Biochemist: The target is an ArsR family transcriptional regulator from the TACK group, possibly just one domain of it: MVSPVDEFIQRLGKLTDRWGWGESIGNIWGILLLSSEAITQDDLAEASSYSVALVSSSLSRLEDLGLVASVGRRGKKRLYRAVLSFIDALENFLTRFVDTELTPTVNLLSRRIYEIKEEKQRLNAGRILEEYKKAIAFLTYSVSFMKKHKDLRLDELQQVLQRVGV

The starting nanobody, numbered sequentially along its chain, is: QVQLQESGGGLEQPGGSLRLSCATSGVTSIINNVGWYRQAPGKQRELVATFASTGNKRYADFVEGRFTISRDNAKNTVYLQMNGLRPEDTAVYYCHAITLYTESGPAEHYWGQGTQVTVSS

Predicted starting complex, target first:
């Protein structure tokens, strides 16, 4: 049985691996999320048993995604910290998922659905198009809701949710 | 404060096996990496194997598949199974741990007192 900390770190690694980003990105992100202190690249390499090169590339990708930031220096070495708000991370992920995955798919199918000559395939494409449009609507609302309320304390957020029937 | 206690060392014949154990205690923070180093007389301490919180394991090249590191988190113990022992494996073996969750400093490194492994010829 792995510790809860080990399990969390390893689950994030498996998640990012399934996303096609590789396991090291999620593992490095998990270490940083659980840390109370900002950490150098070298300390991350030692702690993770990954090479410095792999840690460096993982940090670069995490910075590009907005999940990690450089927050100062210890001597000449940069210090890194995870973005502390899971809500900010989730907002960023969902926004990118809508913009890069769902919207282009809907645009393609909407423009070209009648070019699909076989009736059964065209009907299936129509159903998929409708489901993607619904997904975009739900996710767009969710992102807007998070943006509007992310600075609330949890008790304040729960009051908002109770007022709308959740 | 992390405390490390090694056991399982001893005298063995070439080709034999030993299992080293490292019990960890006094942990109030997360141990990010636990592993084994060794030091023969007159030589520098060198890495043998590590096992990180990521699940990632690393072995020195000289291990050549003969040693296996494992963890039992329920017992807070790390093991080094050493098979195919050779005279050149003779050294003091030290348990080592790294924590990253300190208030004011770089990563903290902890070392055990060491356990002697001797492989006779």
């Amino acid at each position: 049985m792995v510790s809860p900390v080990d399990e969390f770190i390893q689950r994030l690694g498996k998640l990012t691996d399934r996303w096609g980003w590789g396991e090291s990105i999620g593992n490095i992100w998990g270490i940083l999320l659980l840390s109370s202190e900002a950490i150098t690249q070298d300390d991350l390499a030692e702690a993770s048993s990954y090479s410095v090169a792999l840690v460096s590339s993982s940090l670069s990708r995490l910075e590009d995604l907005g999940l990690v930031a450089s927050v100062g220096r210890r001597g000449k070495k940069r210090l890194y910290r995870a973005v502390l708000s899971f809500i900010d991370a989730l907002e960023n992920f969902l926004t990118r998922f809508v913009d890069t995955e769902l919207t282009p798919t809907v645009n393609l199918l909407s423009r070209r659905i009648y070019e699909i000559k076989e009736e059964k395939q065209r009907l299936n494409a129509g159903r998929i198009l409708e489901e993607y449009k619904k997904a975009i609507a739900f996710l767009t609302y969710s992102v807007s809701f998070m943006k509007k309320h992310k600075d609330l304390r949890l008790d304040e957020l729960q009051q908002v949710l109770q007022r709308v029937g959740v | 404060q992390v405390q490390l206690q090694e056991s399982g060392g001893g005298l063995e014949q070439p080709g034999g096996s030993l299992r080293l154990s490292c019990a960890t205690s006094g942990v109030t923070s997360i141990i990010n990496n636990v592993g084994w180093y060794r030091q023969a007389p007159g030589k520098q301490r060198e890495l043998v194997a590590t096992f990180a919180s990521t699940g990632n394991k690393r072995y020195a090249d000289f291990v050549e598949g003969r040693f296996t590191i494992s963890r039992d988190n329920a017992k807070n113990t790390v093991y080094l199974q050493m098979n195919g022992l050779r005279p050149e494996d003779t050294a003091v073996y030290y348990c080592h741990a790294i924590t990253l969750y300190t208030e004011s400093g770089p990563a903290e490194h902890y070392w055990g007192q060491g356990t002697q492994v001797t492989v006779s010829s």

Structural biologist: All structures here are computed, so every effect on binding is a prediction rather than a measurement.

Biochemist: The first trial is Thr102Asp in the binder's CDR3, where threonine only grazes the target's Ser36 and Glu37. Is it predicted to engage the target more strongly?

Structural biologist: No, about as strongly. Aspartate hydrogen-bonds to Ser36, and the binder's Thr54 picks up contact with the target's Ile9. A bond at this edge may be worth little more than the bonds to water it displaces. The starting design remains the baseline.

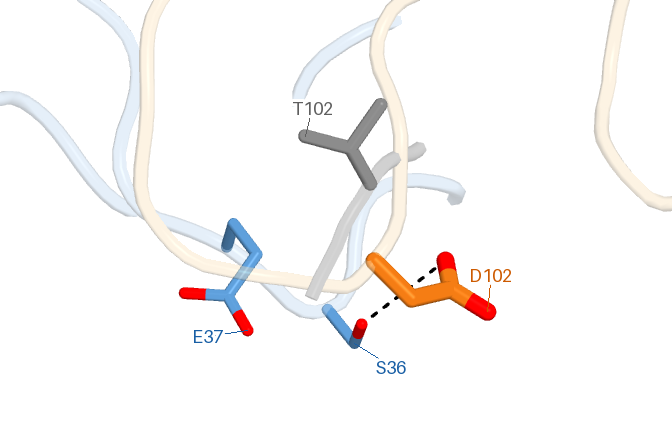
Thr102Asp beside target Ser36 and Glu37, with the old side chain gray, the new one orange and target residues blue. Only one of the repeated predictions is pictured each time, with dashes for its possible hydrogen bonds; the text counts only contacts that most of the models share.

Biochemist: In CDR1, Asn33 rests on the target's Ala47 and hydrogen-bonds to Ser49 and the backbone of Glu46 and Ala47. True or false: Asn33Ala would cost some predicted binding.

Structural biologist: False; it gains a great deal and becomes the baseline. Alanine keeps only the Ala47 contact, while CDR2 adjusts. The binder's Ala52 gains a backbone hydrogen bond to target Ser49, and its Thr54 settles against target Asp6 and Ile9, leaving Asn27 and Ser48. The binder's Ser53 also loses its backbone bond to target Gln10. A small, nonpolar residue may let the loops seat better, outweighing the lost bonds.

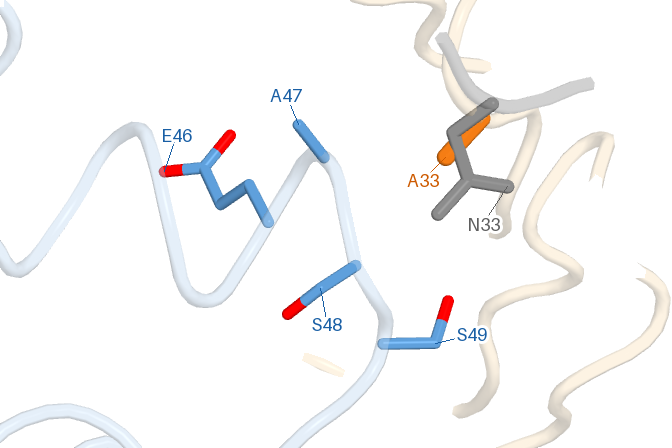
Asn33Ala with target Glu46, Ala47, Ser48 and Ser49.

Biochemist: Next come Ala33Asp and His96Phe together. Ala33 touches the target's Ala47, and His96 in CDR3 hydrogen-bonds to the target's Glu46. Is this variant a predicted improvement over the baseline?

Structural biologist: No, it's a large step backward, with no reliable placement on the target. Aspartate would bring negative charge near Glu46 and the backbone carbonyls, and phenylalanine cannot make histidine's bond. Either could be responsible.

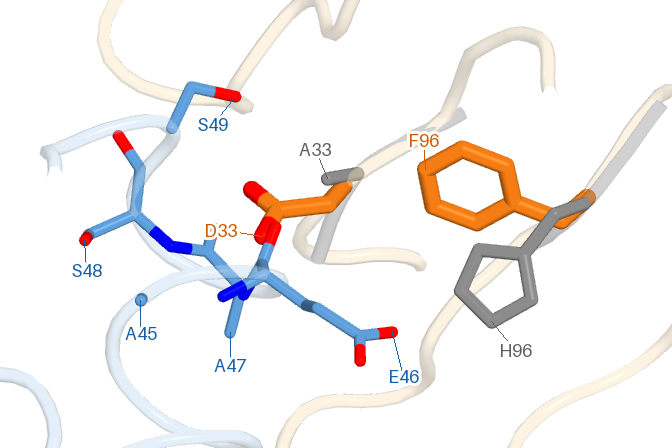
Ala33Asp and His96Phe, laid onto the earlier design's pose, with target Glu46, Ala47 and Ser49.

Biochemist: Pro106 in CDR3 lies against the target's Arg74. What does Pro106His do to predicted affinity?

Structural biologist: It leaves it essentially alone. Histidine hydrogen-bonds to Arg74, apparently an even trade for proline's packing and rigidity. Proline stays for now.

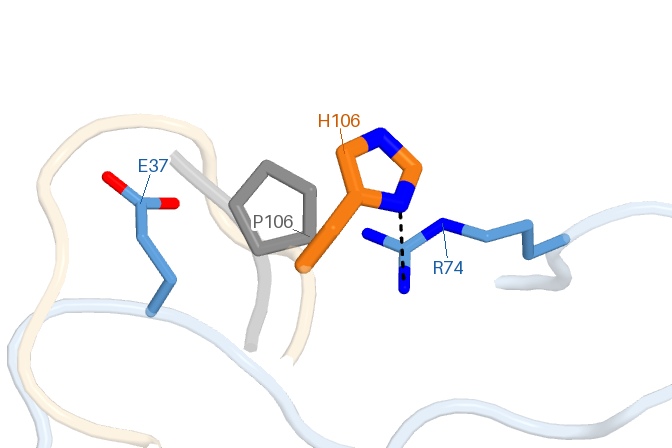
Pro106His with target Glu37 and Arg74.

Biochemist: Arg58 in CDR2 lies across the target's Ser49, Tyr50 and Ser51. What happens to modelled binding with Arg58Tyr?

Structural biologist: It's roughly unchanged. Tyrosine covers both serines but loses Tyr50, while the binder's framework Tyr37 gains a hydrogen bond to target Glu46. This suggests that arginine's charge is not essential and another large side chain can supply similar packing. The baseline keeps arginine.

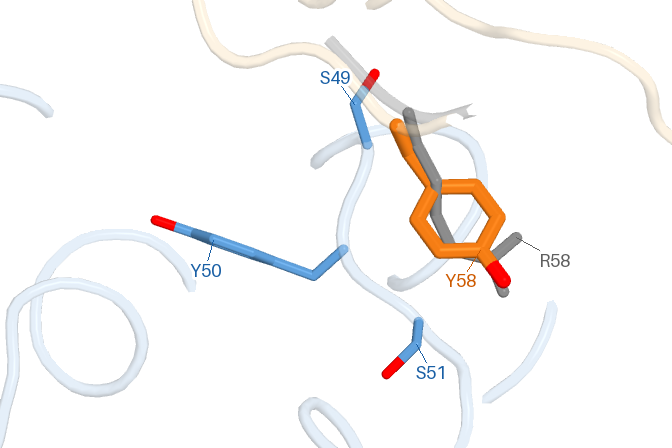
Arg58Tyr with target Ser49, Tyr50 and Ser51.

Biochemist: Now Ser53Tyr with Leu100Gln. Ser53 in CDR2 hydrogen-bonds to the target's Asp6. Leu100 in CDR3 nestles against the target's Ile39 and Ala47, with a backbone bond to Ser35. How does the variant compare with the baseline in predicted affinity?

Structural biologist: It falls far short, and no dependable bound arrangement emerges. Tyrosine may be too large to reproduce serine's bond, and glutamine puts a polar amide on a hydrophobic patch. The trial cannot separate those effects.

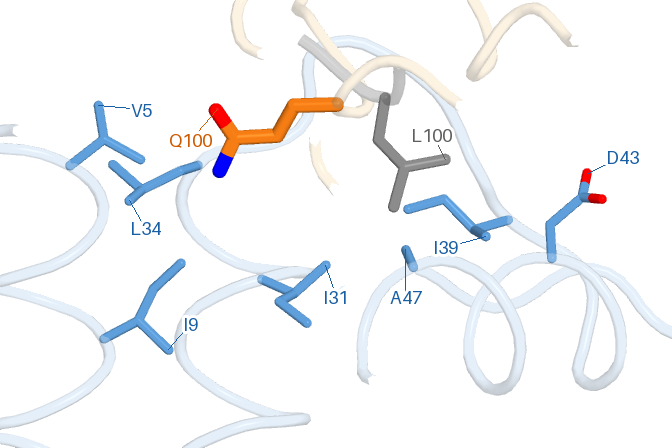
Leu100Gln, laid onto the earlier design's pose, with target residues including Ile31, Ile39 and Ala47.

Biochemist: The next trial pairs Arg58Thr with Leu100Lys, so it alters the binder's contacts with target Ser49, Tyr50 and Ser51, and with Ser35, Ile39 and Ala47. Is it expected to engage more strongly?

Structural biologist: No, much less strongly, and where it would sit is unclear. Threonine may lack the reach of arginine or tyrosine, while lysine could pay heavily for burying its charge where leucine sat. Neither is kept.

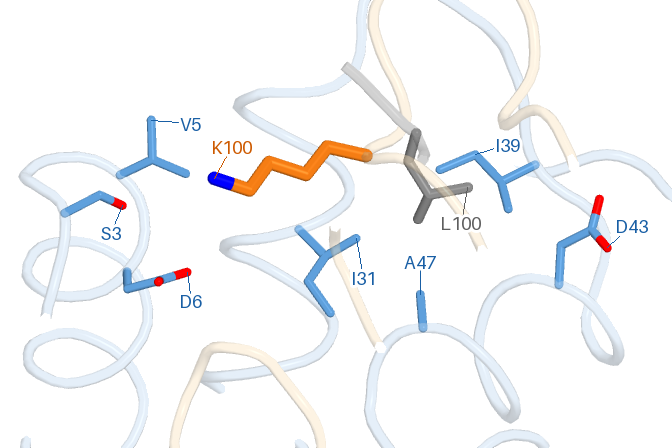
Leu100Lys, laid onto the earlier design's pose, with target residues including Ile39, Asp43 and Ala47.

Biochemist: Consider Leu100Pro with Tyr101Leu. Beside Leu100 and its Ile39 and Ala47 patch on the target, the binder's Tyr101 leans on target Val5, Leu34 and Ser35. True or false: this pair would cost predicted binding.

Structural biologist: True, much of it is lost. Pro100 makes no lasting contact, and Leu101 merely brushes the target from Leu34 to Glu37. Proline restricts the backbone and has no amide hydrogen to donate, while leucine lacks tyrosine's broad ring. Both are hydrophobic, so shape probably matters here as well.

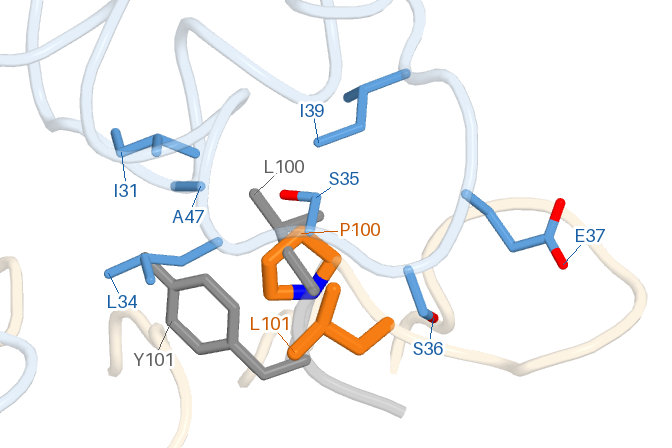
Leu100Pro and Tyr101Leu with target residues including Leu34, Ser35, Ile39 and Ala47.

Biochemist: In CDR2, Thr50 hydrogen-bonds to the target's Ser49, and Ser53 to its Asp6. Is Thr50Met with Ser53Tyr a predicted improvement over the baseline?

Structural biologist: No, it's a big step backward, without a trustworthy docking position. Methionine has no hydroxyl, and tyrosine holds its own much farther out than serine does. Both Ser53Tyr variants fare poorly, which fits a need for something small there, but each carries another replacement.

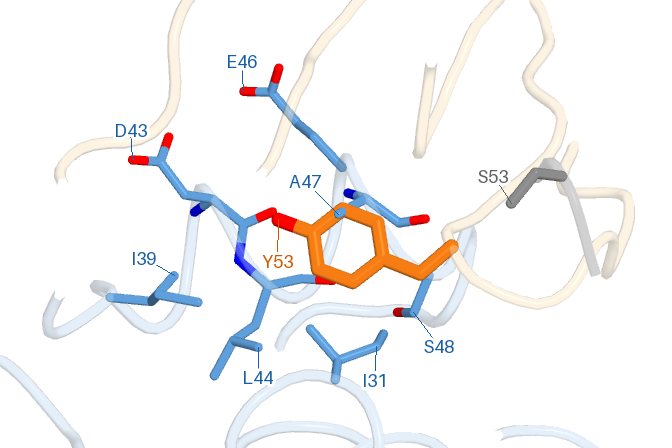
Ser53Tyr, laid onto the earlier design's pose, with target residues including Leu44, Ala47 and Ser48.

Biochemist: Ile98 in CDR3 sits against the target's Asp43, Glu46 and Ala47, close to where Leu100 meets Ile39 and Ala47. What do Ile98Leu and Leu100Phe together do to predicted affinity?

Structural biologist: They reduce it sharply, leaving no convincing complex. The chemistry stays nonpolar, but leucine branches differently from isoleucine and phenylalanine adds bulk. I infer a snug fit against this helix, which either change could spoil.

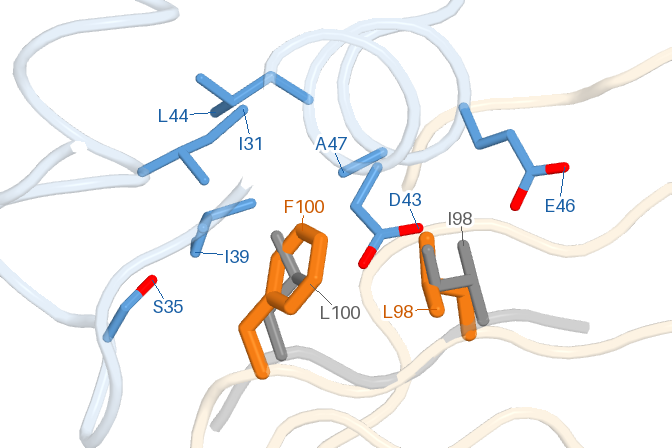
Ile98Leu and Leu100Phe with target residues including Ile39, Asp43, Glu46 and Ala47.

Biochemist: Also in CDR3, Pro106 touches the target's Arg74, and His109 hydrogen-bonds to its Asp43. What happens to modelled binding with Pro106Glu and His109Lys?

Structural biologist: It improves, and both enter the baseline. Glu106 keeps the packing on Arg74 and forms a salt bridge with it. Lys109 bridges to the target's Asp43 and Glu46, although the binder's Ile98 loses touch with Asp43. Matching the target's charges plausibly achieves what histidine's hydrogen bond at 106 did not, but neither replacement can be credited alone.

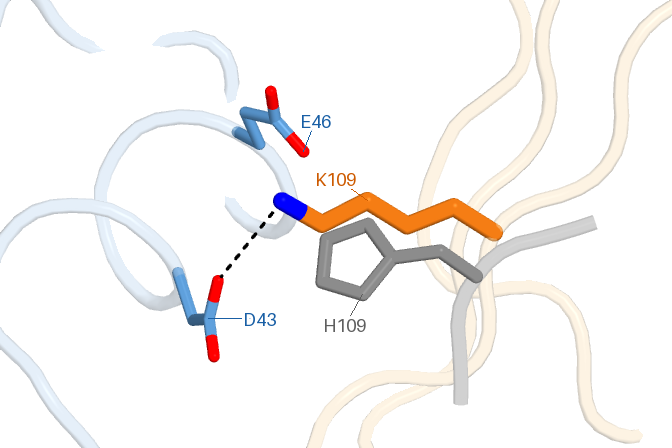
His109Lys with target Asp43 and Glu46.

Biochemist: Next is Phe51Tyr with Leu100Pro. Phe51 in CDR2 hardly reaches the target's Ser49, while Leu100 now contacts its Ile39, Asp43 and Ala47. How does predicted affinity compare with the baseline?

Structural biologist: It falls well short, with no credible binding position. Losing leucine's packing is the likelier cause, since every variant without it has done badly. Still, it is never replaced alone, and the added hydroxyl at 51 could disturb CDR2.

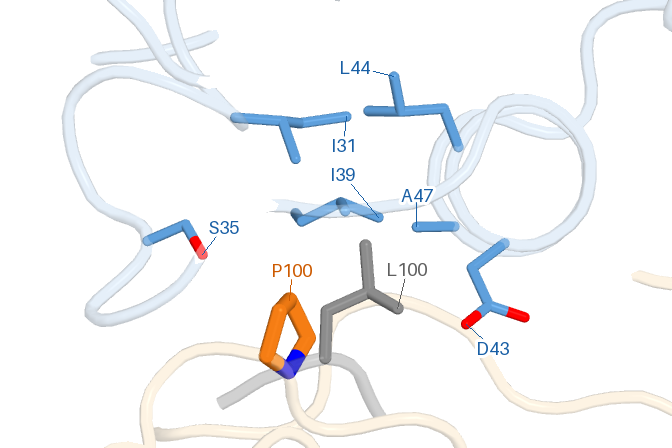
Leu100Pro with target residues including Ile39, Asp43, Leu44 and Ala47.

Biochemist: Asn32 in CDR1 rests against the target's Ala47. Is Asn32Ala predicted to engage the target more strongly?

Structural biologist: No, less strongly. Alanine still touches Ala47, but CDR3 changes: the binder's Glu106 and Ala107 lose their packing on target Arg74 and Asp43 respectively, while its Ile98 regains Asp43. Asparagine may help position the neighboring loop, though the local contacts don't explain the loss. Asn32 stays.

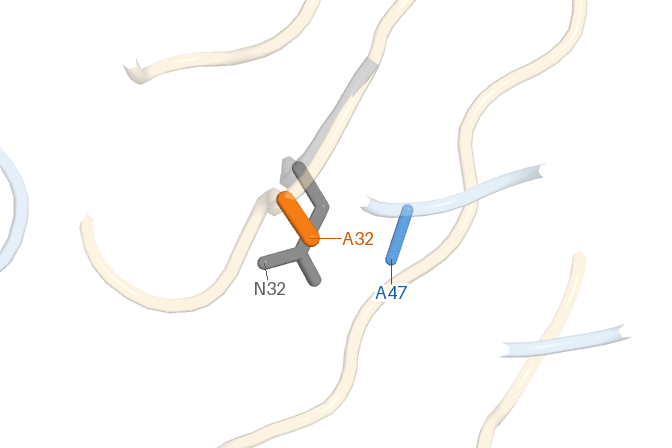
Asn32Ala with target Ala47.

Biochemist: Thr28 in CDR1 has no consistent contact with the target. True or false: Thr28Val would cost predicted binding.

Structural biologist: False; binding is retained at about the same level. Valine is similar in size and also stays clear of the target, so there is probably little to gain or lose. The baseline is unchanged.

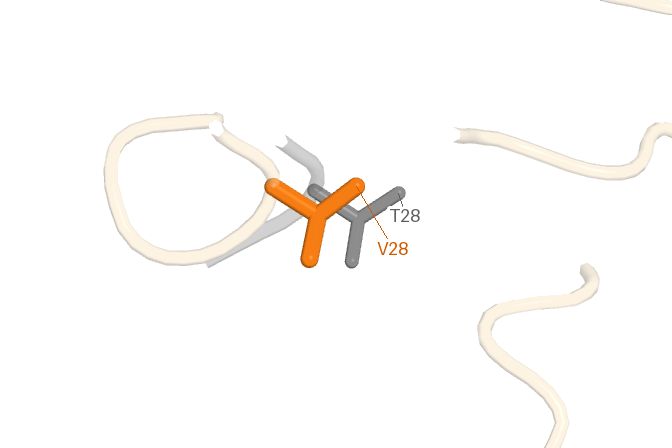
Thr28Val, with no target residue close enough to be drawn.

Biochemist: Thr54 in CDR2 contacts the target's Asp6, Ile9 and Gln10, with a backbone bond to Gln10. Thr99 in CDR3 makes no sustained contact. Is Thr54Ile with Thr99Asn a predicted improvement over the baseline?

Structural biologist: Yes, an improvement, and both are kept. Ile54 holds the backbone bond and packs against target Asp6, Ile9 and Asn27. The binder's Asn56 trades its Ser49 contacts for a hydrogen bond to target Tyr50, and its Ile98 recovers target Asp43. A larger nonpolar side chain beside Ile9 is a plausible cause. Asn99 remains off the target, but an effect on loop shape cannot be excluded.

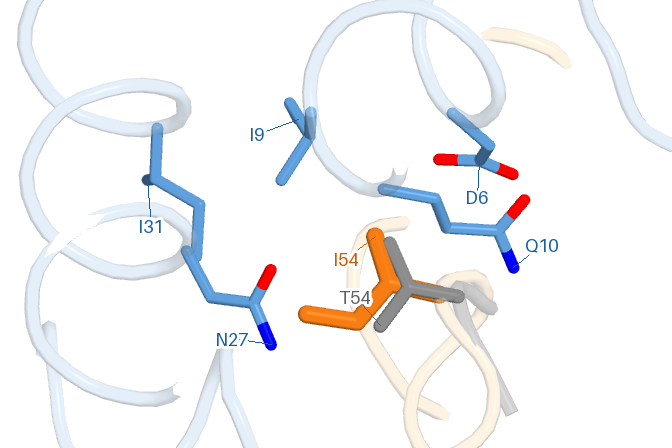
Thr54Ile with target Asp6, Ile9, Gln10, Asn27 and Ile31.

Biochemist: Which design comes out best overall?

Structural biologist: That one, carrying Asn33Ala, Thr54Ile, Thr99Asn, Pro106Glu and His109Lys. It is predicted to bind far better than the start, with moderate confidence in the modelled interface. Its sequence is: QVQLQESGGGLEQPGGSLRLSCATSGVTSIINAVGWYRQAPGKQRELVATFASIGNKRYADFVEGRFTISRDNAKNTVYLQMNGLRPEDTAVYYCHAINLYTESGEAEKYWGQGTQVTVSS

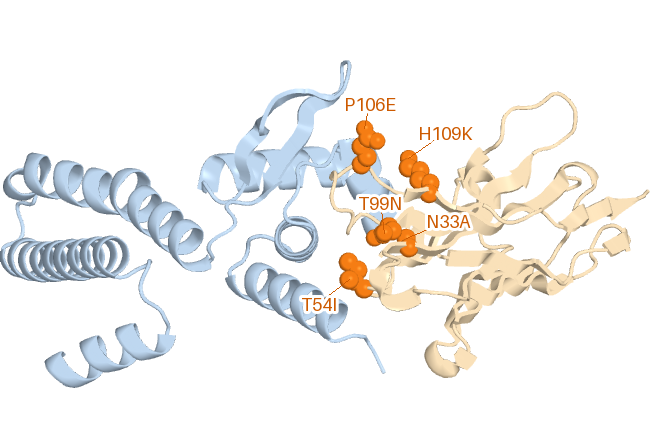
The whole final complex, with the target pale blue, the binder pale orange and side chains that differ from the start as orange spheres.

Biochemist: So what does this target want from a binder?

Structural biologist: The predictions favor a close fit around the target's helix from Asp43 to Ser48. On the binder, that means a small alanine at 33, the clearest single gain, with Asn32 retained beside it. Ile98 and Leu100 supply nonpolar packing, and Tyr101 lays its ring against target Val5, Leu34 and Ser35.

In CDR2, they favor short hydroxyl side chains at 50 and 53 for target Ser49 and Asp6, isoleucine at 54 beside target Ile9, Asn56 bonding to target Ser48 and Tyr50, and a large residue at 58. In CDR3, they favor complementary charges: glutamate at 106 for target Arg74, and lysine at 109 for target Asp43 and Glu46.

They argue against negative charge at 33, bulk at 50 or 53, and polar, charged, aromatic or proline replacements at 100, though all those warnings rest on paired changes. An extra hydrogen bond at the rim, as at 102, is predicted to add little.